# Reading a minibinder's interface with ribosomal protein eS24

The starting design is an 84-residue helical minibinder that lies against small ribosomal subunit protein eS24, from a Thermoprotei archaeon, using its first and third helices.

Target sequence: MERPYQVDIKEDRVNKLLGRREVKLIIRHEFRGTPSRRDVKEILSKIFDIPPENIYIRRIETIYGSCISEVHAHLYFDKERGEALEPEYIKERDRRGEEK

Starting design: GEEERAKSNKLLALLEELVDIFMEYEDMRHNFGGPEESKEFRKLKKKFLKKAKKILKFIKKIKNKKAKKFVMEIIDEMMSAVNQ

Predicted structure:
């Protein structure tokens, strides 16, 4: 029996100037740990049909003592824009998440 | 190195702030139905121009040509809209 994440999109805004979609979502992860950045990228990739490499997780914040996490993410329309416009520390953090 | 990464991160943060200001400007312009300028609208326009000028000065220090190109294109688009 699988225990899928329950996802609720709280904000979804297209920023045409920056060439990205800006999303805030709530993930309920009862009986599971806080979702990894890789898990969140896969979720968003399926929802918005955007490659995971175009997705940058700005923040994952689990509410203290709960199974609820708030996620702030940027989903770029093309990879080149994300590589150019996202801060290096975000890209480094995402790399660590991919490696394990 | 690390100094260049710090400059690039700062540039990107400044750009995001500028875009937020511009989007507020555009929202205010649309909601007031035209070119009429309120005190609040003029204040927001000045805030945008001041920040844009700061970024245009700072960006000269940036060596990353691809990021520089994108940032300049985005700023030029906003400046064109504000100056019409």
């Amino acid at each position: 029996m699988e225990r899928p994440y329950q996802v609720d999109i709280k904000e979804d805004r297209v920023n045409k100037l920056l060439g990205r979609r800006e999303v805030k979502l709530i993930i309920r992860h009862e009986f599971r740990g806080t979702p990894s950045r890789r898990d969140v990228k896969e979720i968003l990739s399926k929802i918005f049909d955007i490659p995971p490499e175009n997705i940058y997780i700005r923040r994952i914040e689990t509410i203290y003592g709960s199974c609820i996490s708030e996620v702030h993410a940027h989903l770029y329309f093309d990879k080149e824009r994300g590589e150019a416009l996202e801060p290096e520390y975000i890209k480094e953090r995402d790399r660590r998440g991919e490696e394990k | 190195g690390e100094e260049e990464r710090a400059k690039s991160n700062k540039l990107l943060a400044l750009l995001e702030e500028l875009v937020d200001i511009f989007m507020e400007y555009e929202d205010m312009r649309h909601n007031f139905g035209g070119p009429e300028e309120s005190k609040e609208f003029r204040k927001l326009k000045k805030k945008f121009l001041k920040k844009a000028k700061k970024i245009l000065k700072f960006i000269k220090k940036i060596k990353n040509k691809k990021a520089k190109k994108f940032v300049m294109e985005i700023i030029d688009e906003m400046m064109s809209a504000v100056n019409q």

The structures here are models, so every effect on binding is a prediction, not a measurement.

On the binder's helix 1, Arg5, Asn9 and Leu12 follow the target from Leu85 to Glu88, and Glu16 forms salt bridges with the target's Arg20 and Arg58. The binder's Leu15, Val19 and Phe22, joined by Ile74, Glu77 and Met78 from helix 3, surround a target loop bearing Leu17 and Leu18. Its Lys66 and Phe70 rest against the target helix carrying Glu80, Arg81 and Ala84.

Each mutant is compared with the parent sequence, meaning the best design so far, which changes only when a mutant beats it.

## The rim and the leucine loop

What is the predicted effect of Arg5Asn + Asn9Met + Lys66Asn on binding? Neutral. Binder positions 5 and 66 give up salt bridges to the target's Glu92 and Glu80, while Met9 trades a backbone hydrogen bond to Glu88 for contact with Tyr89. Those bridges seem dispensable, unless the methionine compensates.

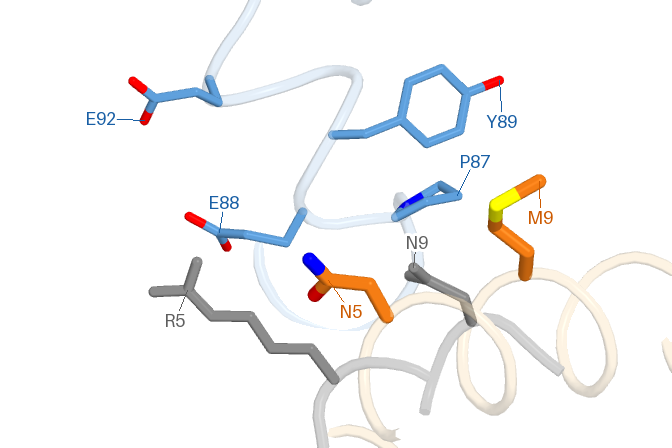
Asn9Met and Arg5Asn near the target's Pro87, Glu88, Tyr89 and Glu92, with old side chains gray, new ones orange and target residues blue. Throughout, dashed lines are the polar contacts of just the one model drawn; the discussion ignores those that don't recur across predictions.

Does Glu16Leu + Glu77Pro + Met78Lys weaken predicted binding? Yes, greatly, and the mutant has no reliable placement on the target. Leucine cannot replace Glu16's salt bridges, proline tends to disrupt helices, and lysine brings charge beside the target's Leu17. Any of these could be responsible.

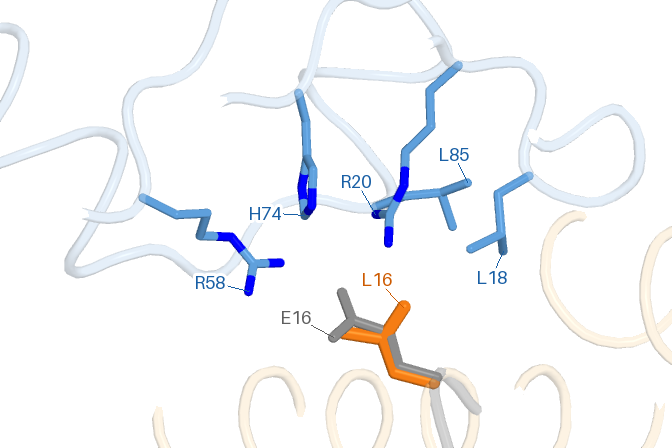
Glu16Leu, overlaid on the parent's pose, with the target's Leu18, Arg20 and Arg58.

Is Leu15Phe + Lys66Tyr + Met78Leu predicted to be better, worse or a tie? Far worse. The binder's Leu15 and Met78 originally meet the target's Leu18 and Leu17. Their replacements remain hydrophobic, so shape may matter, but the modeled complex is too uncertain to tell.

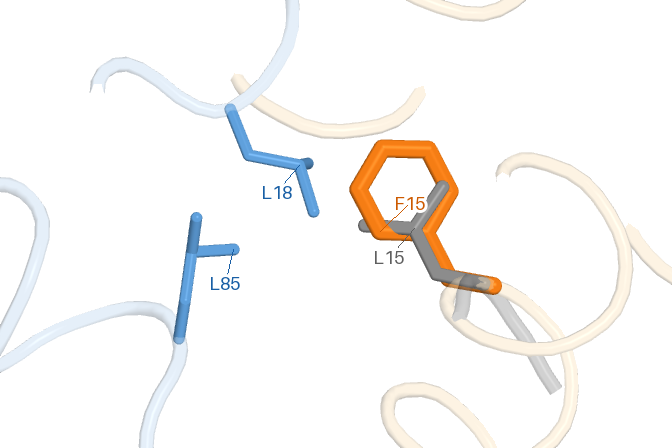
Leu15Phe beside the target's Leu18 and Leu85.

What does Leu12Tyr + Leu15Gly + Phe22Leu do to the modeled interaction? It loosens it severely, leaving no dependable binding arrangement. Tyrosine may crowd the target's Leu85 and Glu86, while glycine and the smaller leucine plausibly strip cover from its Leu18 and Leu17.

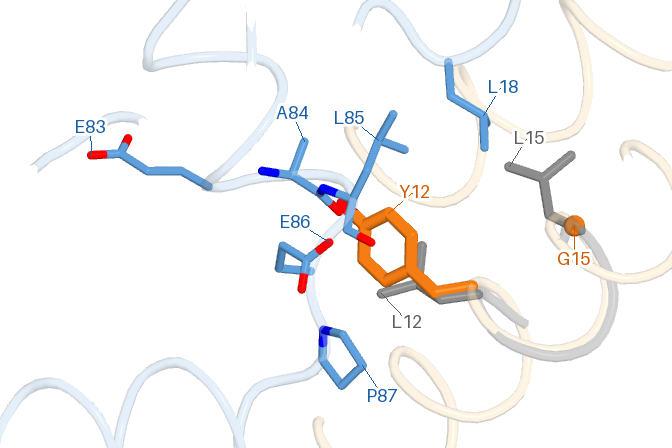
Leu12Tyr and Leu15Gly, overlaid on the parent's pose, near the target's Leu18, Leu85 and Glu86.

How would predicted binding shift with Glu16Trp + Lys66His + Phe70Trp? It would likely weaken sharply. The model cannot settle on a placement. The charges that paired with the target's Arg20, Arg58 and Glu80 are gone, and the bulky tryptophans may be hard to accommodate.

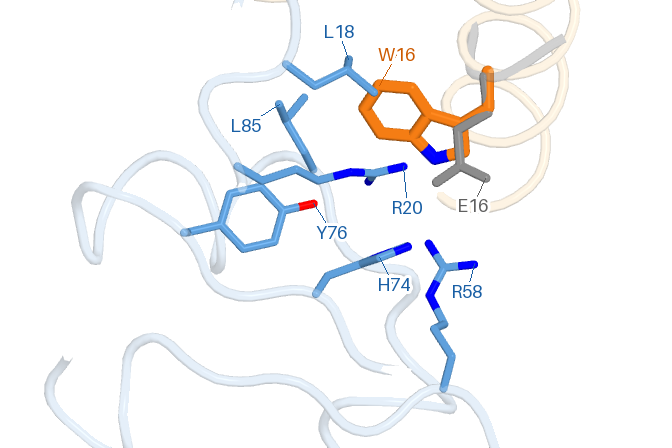
Glu16Trp, overlaid on the parent's pose, near the target's Arg20, Arg58 and His74.

## Along the target's Glu80 to Lys91 stretch

What effect is Ser8Tyr + Asn9Ala + Glu77Lys predicted to have on binding? Positive, and this mutant becomes the parent sequence. Where Ser8 had no lasting contact, Tyr8 reaches far enough to hydrogen-bond to the backbone of the target's Ala84. The binder's Ile74 also gains contact with the target's Leu85. These additions may outweigh the losses: Ala9 only grazes Pro87, without the bond to Glu88, and Lys77 leaves Leu17.

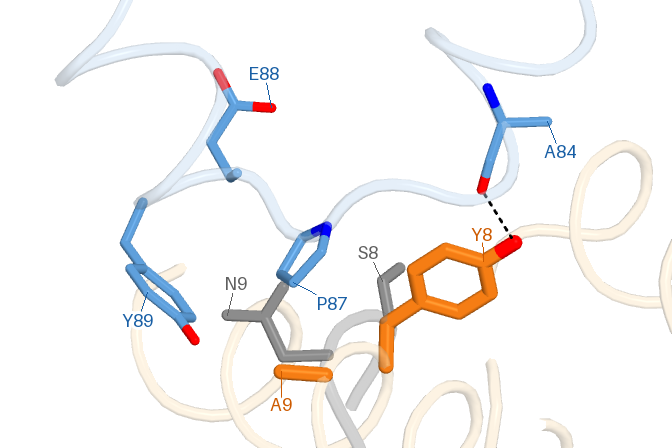
Asn9Ala and Ser8Tyr beside the target's Ala84, Pro87 and Glu88.

Does Ala9Asp + Ala67Thr + Phe70Tyr make for a weaker binder in the model? No, a stronger one, and all these substitutions are carried forward. Asp9 restores the hydrogen bond to the target's Glu88 backbone. Thr67 adds one to the Ala84 backbone, where alanine had no steady contact. Tyr70 keeps phenylalanine's contacts with Arg81, Ala84 and Leu85 and extends to Glu80. The binder's Tyr8 also gains bonds to the target's Glu83 and Glu86 backbone. Polar groups meeting exposed backbone probably help, though no substitution can be credited alone.

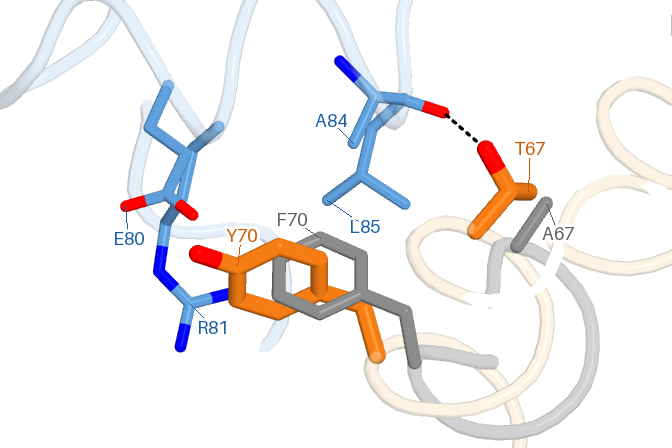
Phe70Tyr and Ala67Thr against the target's Glu80, Arg81, Ala84 and Leu85.

Does Tyr8Thr + Leu12Ile + Val19Asn come out better, worse or tied in predicted binding? Tied, so the parent sequence stays. Thr8 loses all of tyrosine's contacts, and Ile12 keeps the target's Leu85 and Pro87 but not Glu86. Asn19 exchanges contact with Leu17 for a hydrogen bond to the target's Asn15, which may compensate. Tyr8 therefore looks less essential than its network suggests.

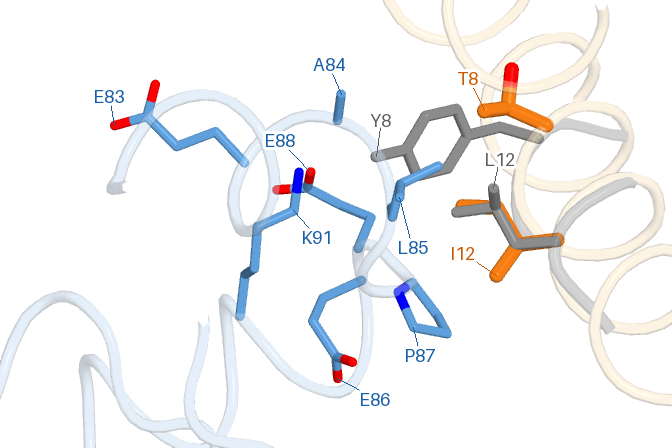
Tyr8Thr and Leu12Ile along the target's Glu83 to Glu88, with Lys91.

What happens to the predicted interaction with Arg5Gly + Glu16Asp + Thr67Ile? It loosens considerably. Asp16 still pairs with the target's Arg20 and Arg58, so missing salt bridges are not the explanation. Gly5 and the binder's Asp9 lose side-by-side contact with the target's Glu88, and Ile67 has no hydroxyl for the Ala84 backbone. The binder's Ile74 also slips off the target's Leu17, perhaps because the shorter aspartate shifts the fit.

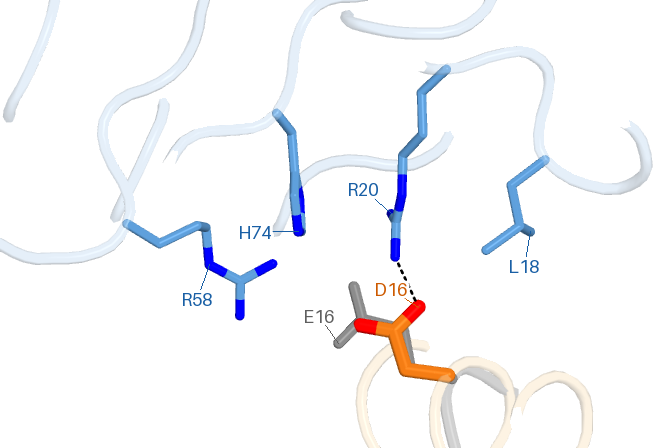
Glu16Asp facing the target's Arg20 and Arg58.

How would modeled binding change with Arg5Lys + Tyr70Met + Glu73Asp? It would probably not shift, and the parent sequence stands. Lys5 stays against the target's Glu88 and adds a salt bridge to Glu92, while position 73 remains out of contact. Met70 loses Glu80 but still covers Arg81, Ala84 and Leu85, suggesting that a long hydrophobic side chain can stand in for the ring.

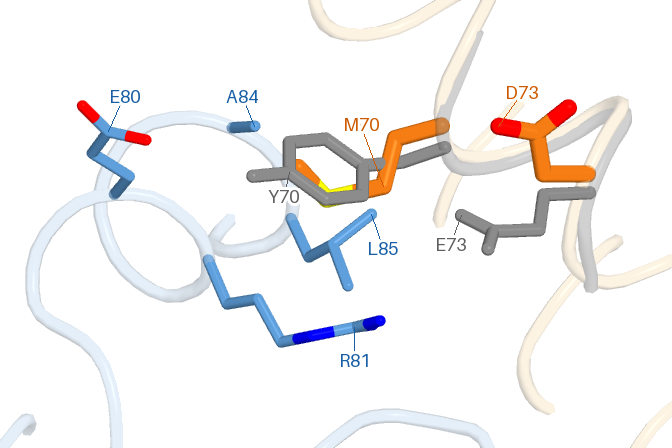
Tyr70Met and Glu73Asp near the target's Glu80, Arg81, Ala84 and Leu85.

## The arginine pair and the hydrophobic center

How does Leu12Trp + Glu16Val + Lys66Asp affect predicted binding? Negatively, by a wide margin, with no trustworthy complex. Tryptophan may overfill Leu12's space beside the target's Leu85 and Pro87, valine cannot pair with its arginines, and aspartate would face Glu80 with a like charge.

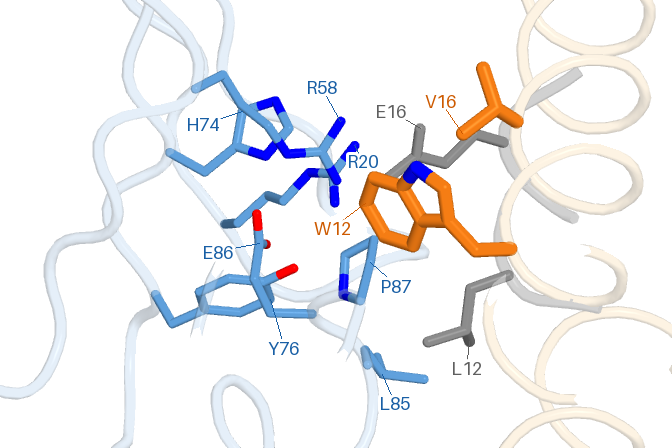
Leu12Trp and Glu16Val, overlaid on the parent's pose, near the target's Arg20, Arg58, Leu85 and Pro87.

Is Tyr70Asn + Ile74Val + Met78Leu expected to bind more weakly? Yes, much more weakly. Ile74 spans the target's Leu17, Leu18 and Leu85, whereas the shorter valine reaches only Leu18. Leu78 still meets Leu17. Asn70 hydrogen-bonds to the target's Arg81 and the binder's Glu73 pairs with it, but these polar gains apparently cannot replace hydrophobic bulk.

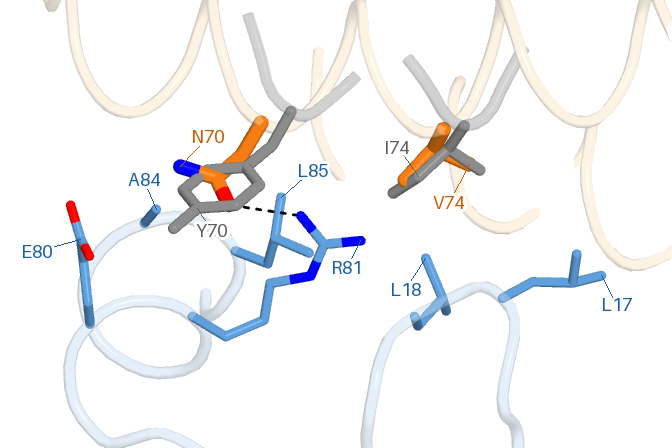
Tyr70Asn and Ile74Val with the target's Leu17, Leu18, Arg81 and Leu85.

Better, worse or a tie: what is predicted for Val19Phe + Lys66His + Met78Leu? Far worse. The parent's compact Val19 fits against the target's Leu17 and Leu18, where a ring might clash. With the mutant's position unresolved, the changes beside the target's Glu80 and Leu17 remain suspects too.

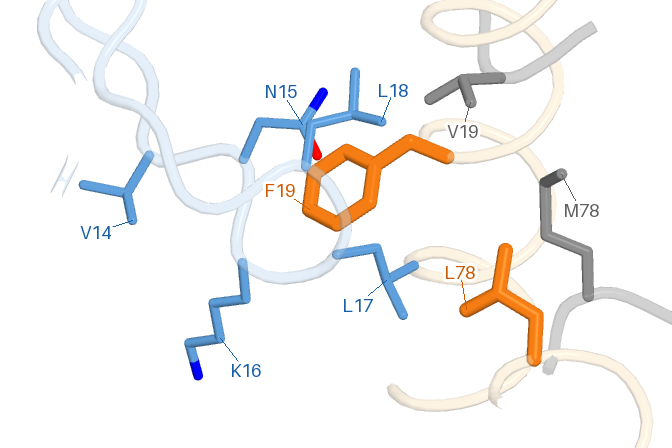
Val19Phe and Met78Leu around the target's Val14 to Leu18.

What does Phe22Met + Lys66Tyr + Met78Phe do to the computed interaction? It loosens it markedly. Met22 preserves contact with the target's Leu17, but Phe78 does not, perhaps because a rigid ring cannot follow methionine's path. Tyr66 forfeits the Glu80 salt bridge and just brushes Ala84, though asparagine lost that bridge earlier without evident cost.

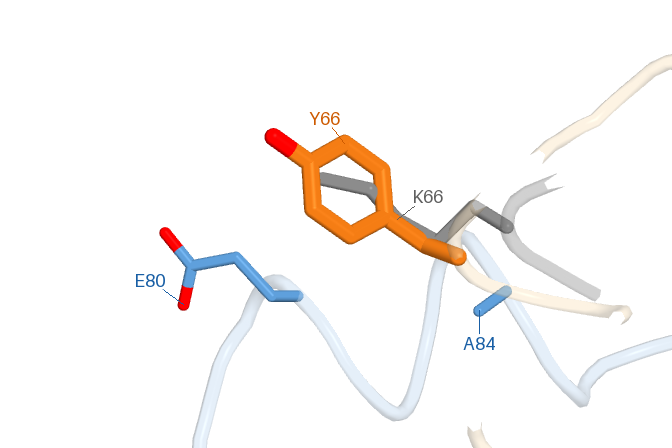
Lys66Tyr near the target's Glu80 and Ala84.

## Helix 3 and its neighbors

How would predicted binding respond to Met23Tyr + Thr67Met + Tyr70Ser? It would likely weaken a great deal. Met23 touches the target's Asn15, and Tyr23 adds hydrogen bonds to it and to the Lys16 and Leu17 backbone. However, Met67 and Ser70 only skim Ala84, and the binder's Tyr8 loses its bonds to Glu83 and Glu86. Gains at the loop seemingly cannot offset releasing the target helix.

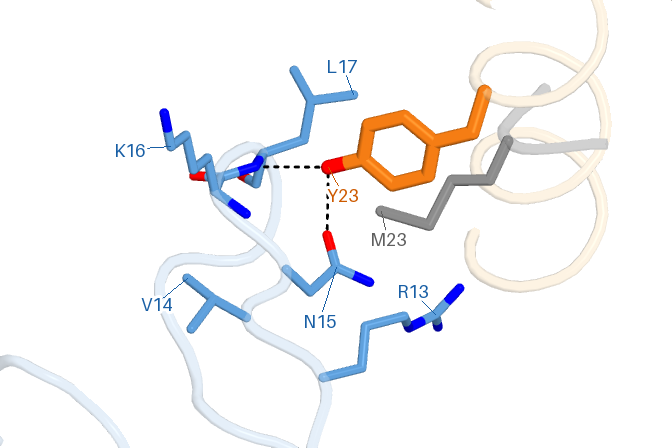
Met23Tyr beside the target's Asn15, Lys16 and Leu17.

What is the expected effect of Asp9Lys + Lys66Arg + Tyr70Trp on binding? Strongly negative, and the model finds no convincing fit. Lysine replaces the short side chain bonded to the target's Glu88 backbone, while Arg66 conserves the charge facing Glu80. Trp70 also appeared in an earlier unplaceable mutant, hinting that it is too large.

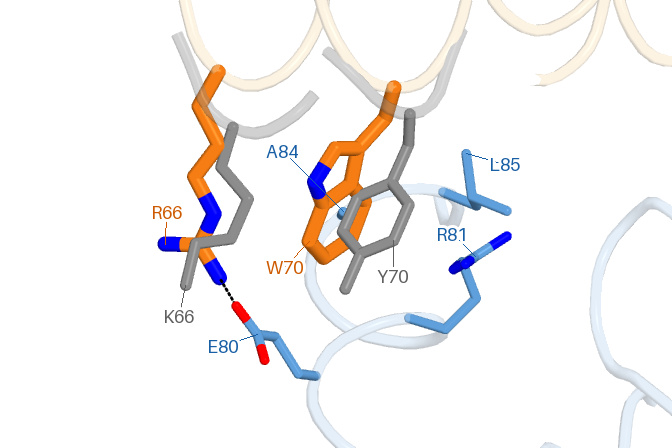
Tyr70Trp and Lys66Arg by the target's Glu80, Arg81, Ala84 and Leu85.

Does Glu16Gln + Lys66Leu + Ile74Leu lower predicted affinity? Yes, substantially. Gln16 offers a hydrogen bond to the target's Arg20 in place of salt bridges to both arginines. Leu66 still touches Glu80 and Ala84, without the charge pairing. Leu74 and the binder's Leu15 both lose the target's Leu18, so charge and shape may each contribute.

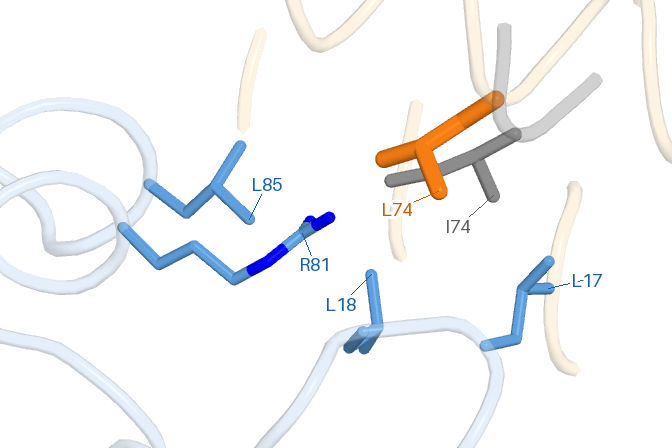
Ile74Leu among the target's Leu17, Leu18, Arg81 and Leu85.

Is Arg5His + Leu12Ile + Ile74Lys better, worse or tied in the prediction? Far worse. His5 keeps contact with the target's Glu88, and Ile12 behaves as it did in an earlier tie. Suspicion falls on Lys74, which hydrogen-bonds to the target's Leu17 backbone but abandons Leu18 and Leu85. The binder's Phe22 and Thr67 also lose their hold on Leu17 and Ala84.

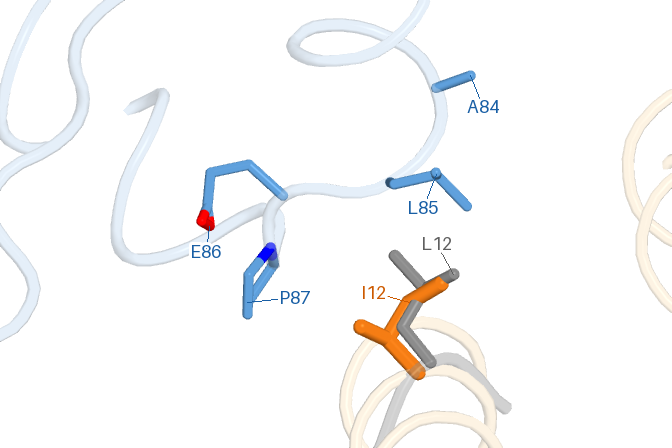
Leu12Ile beside the target's Leu85, Glu86 and Pro87.

## What the target asks of a binder

The best design differs from the start by Ser8Tyr + Asn9Asp + Ala67Thr + Phe70Tyr + Glu77Lys. It is predicted to bind far better, with a confidently modeled interface.

Final design: GEEERAKYDKLLALLEELVDIFMEYEDMRHNFGGPEESKEFRKLKKKFLKKAKKILKFIKKIKNKKTKKYVMEIIDKMMSAVNQ

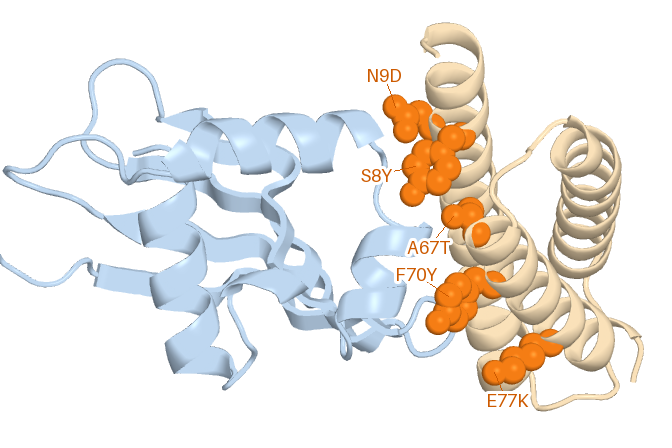
The final complex, with the target pale blue, the binder pale orange and side chains that differ from the start as orange spheres.

Because substitutions always come in groups, preferences at single positions are inferences. The predictions favor a closely fitted hydrophobic surface around the target's Leu17, Leu18 and Leu85, built from the binder's Leu15, Phe22, Ile74 and Met78, with leucine or isoleucine at 12 and a compact residue at 19. They favor glutamate at 16, facing the target's Arg20 and Arg58, and tyrosine or methionine at 70, over its Arg81, Ala84 and Leu85.

Hydrogen bonds to the target's backbone from the binder's Thr67, Asp9 and Tyr8 accompany the predicted gains, although Tyr8 can be replaced in some company. Salt bridges from positions 5 and 66 appear optional. The predictions argue against oversized rings at 12, 15, 16, 19 or 70, small polar residues at 70, hydrophobic replacements for Thr67, and even conservative changes to Glu16, Ile74 or Met78.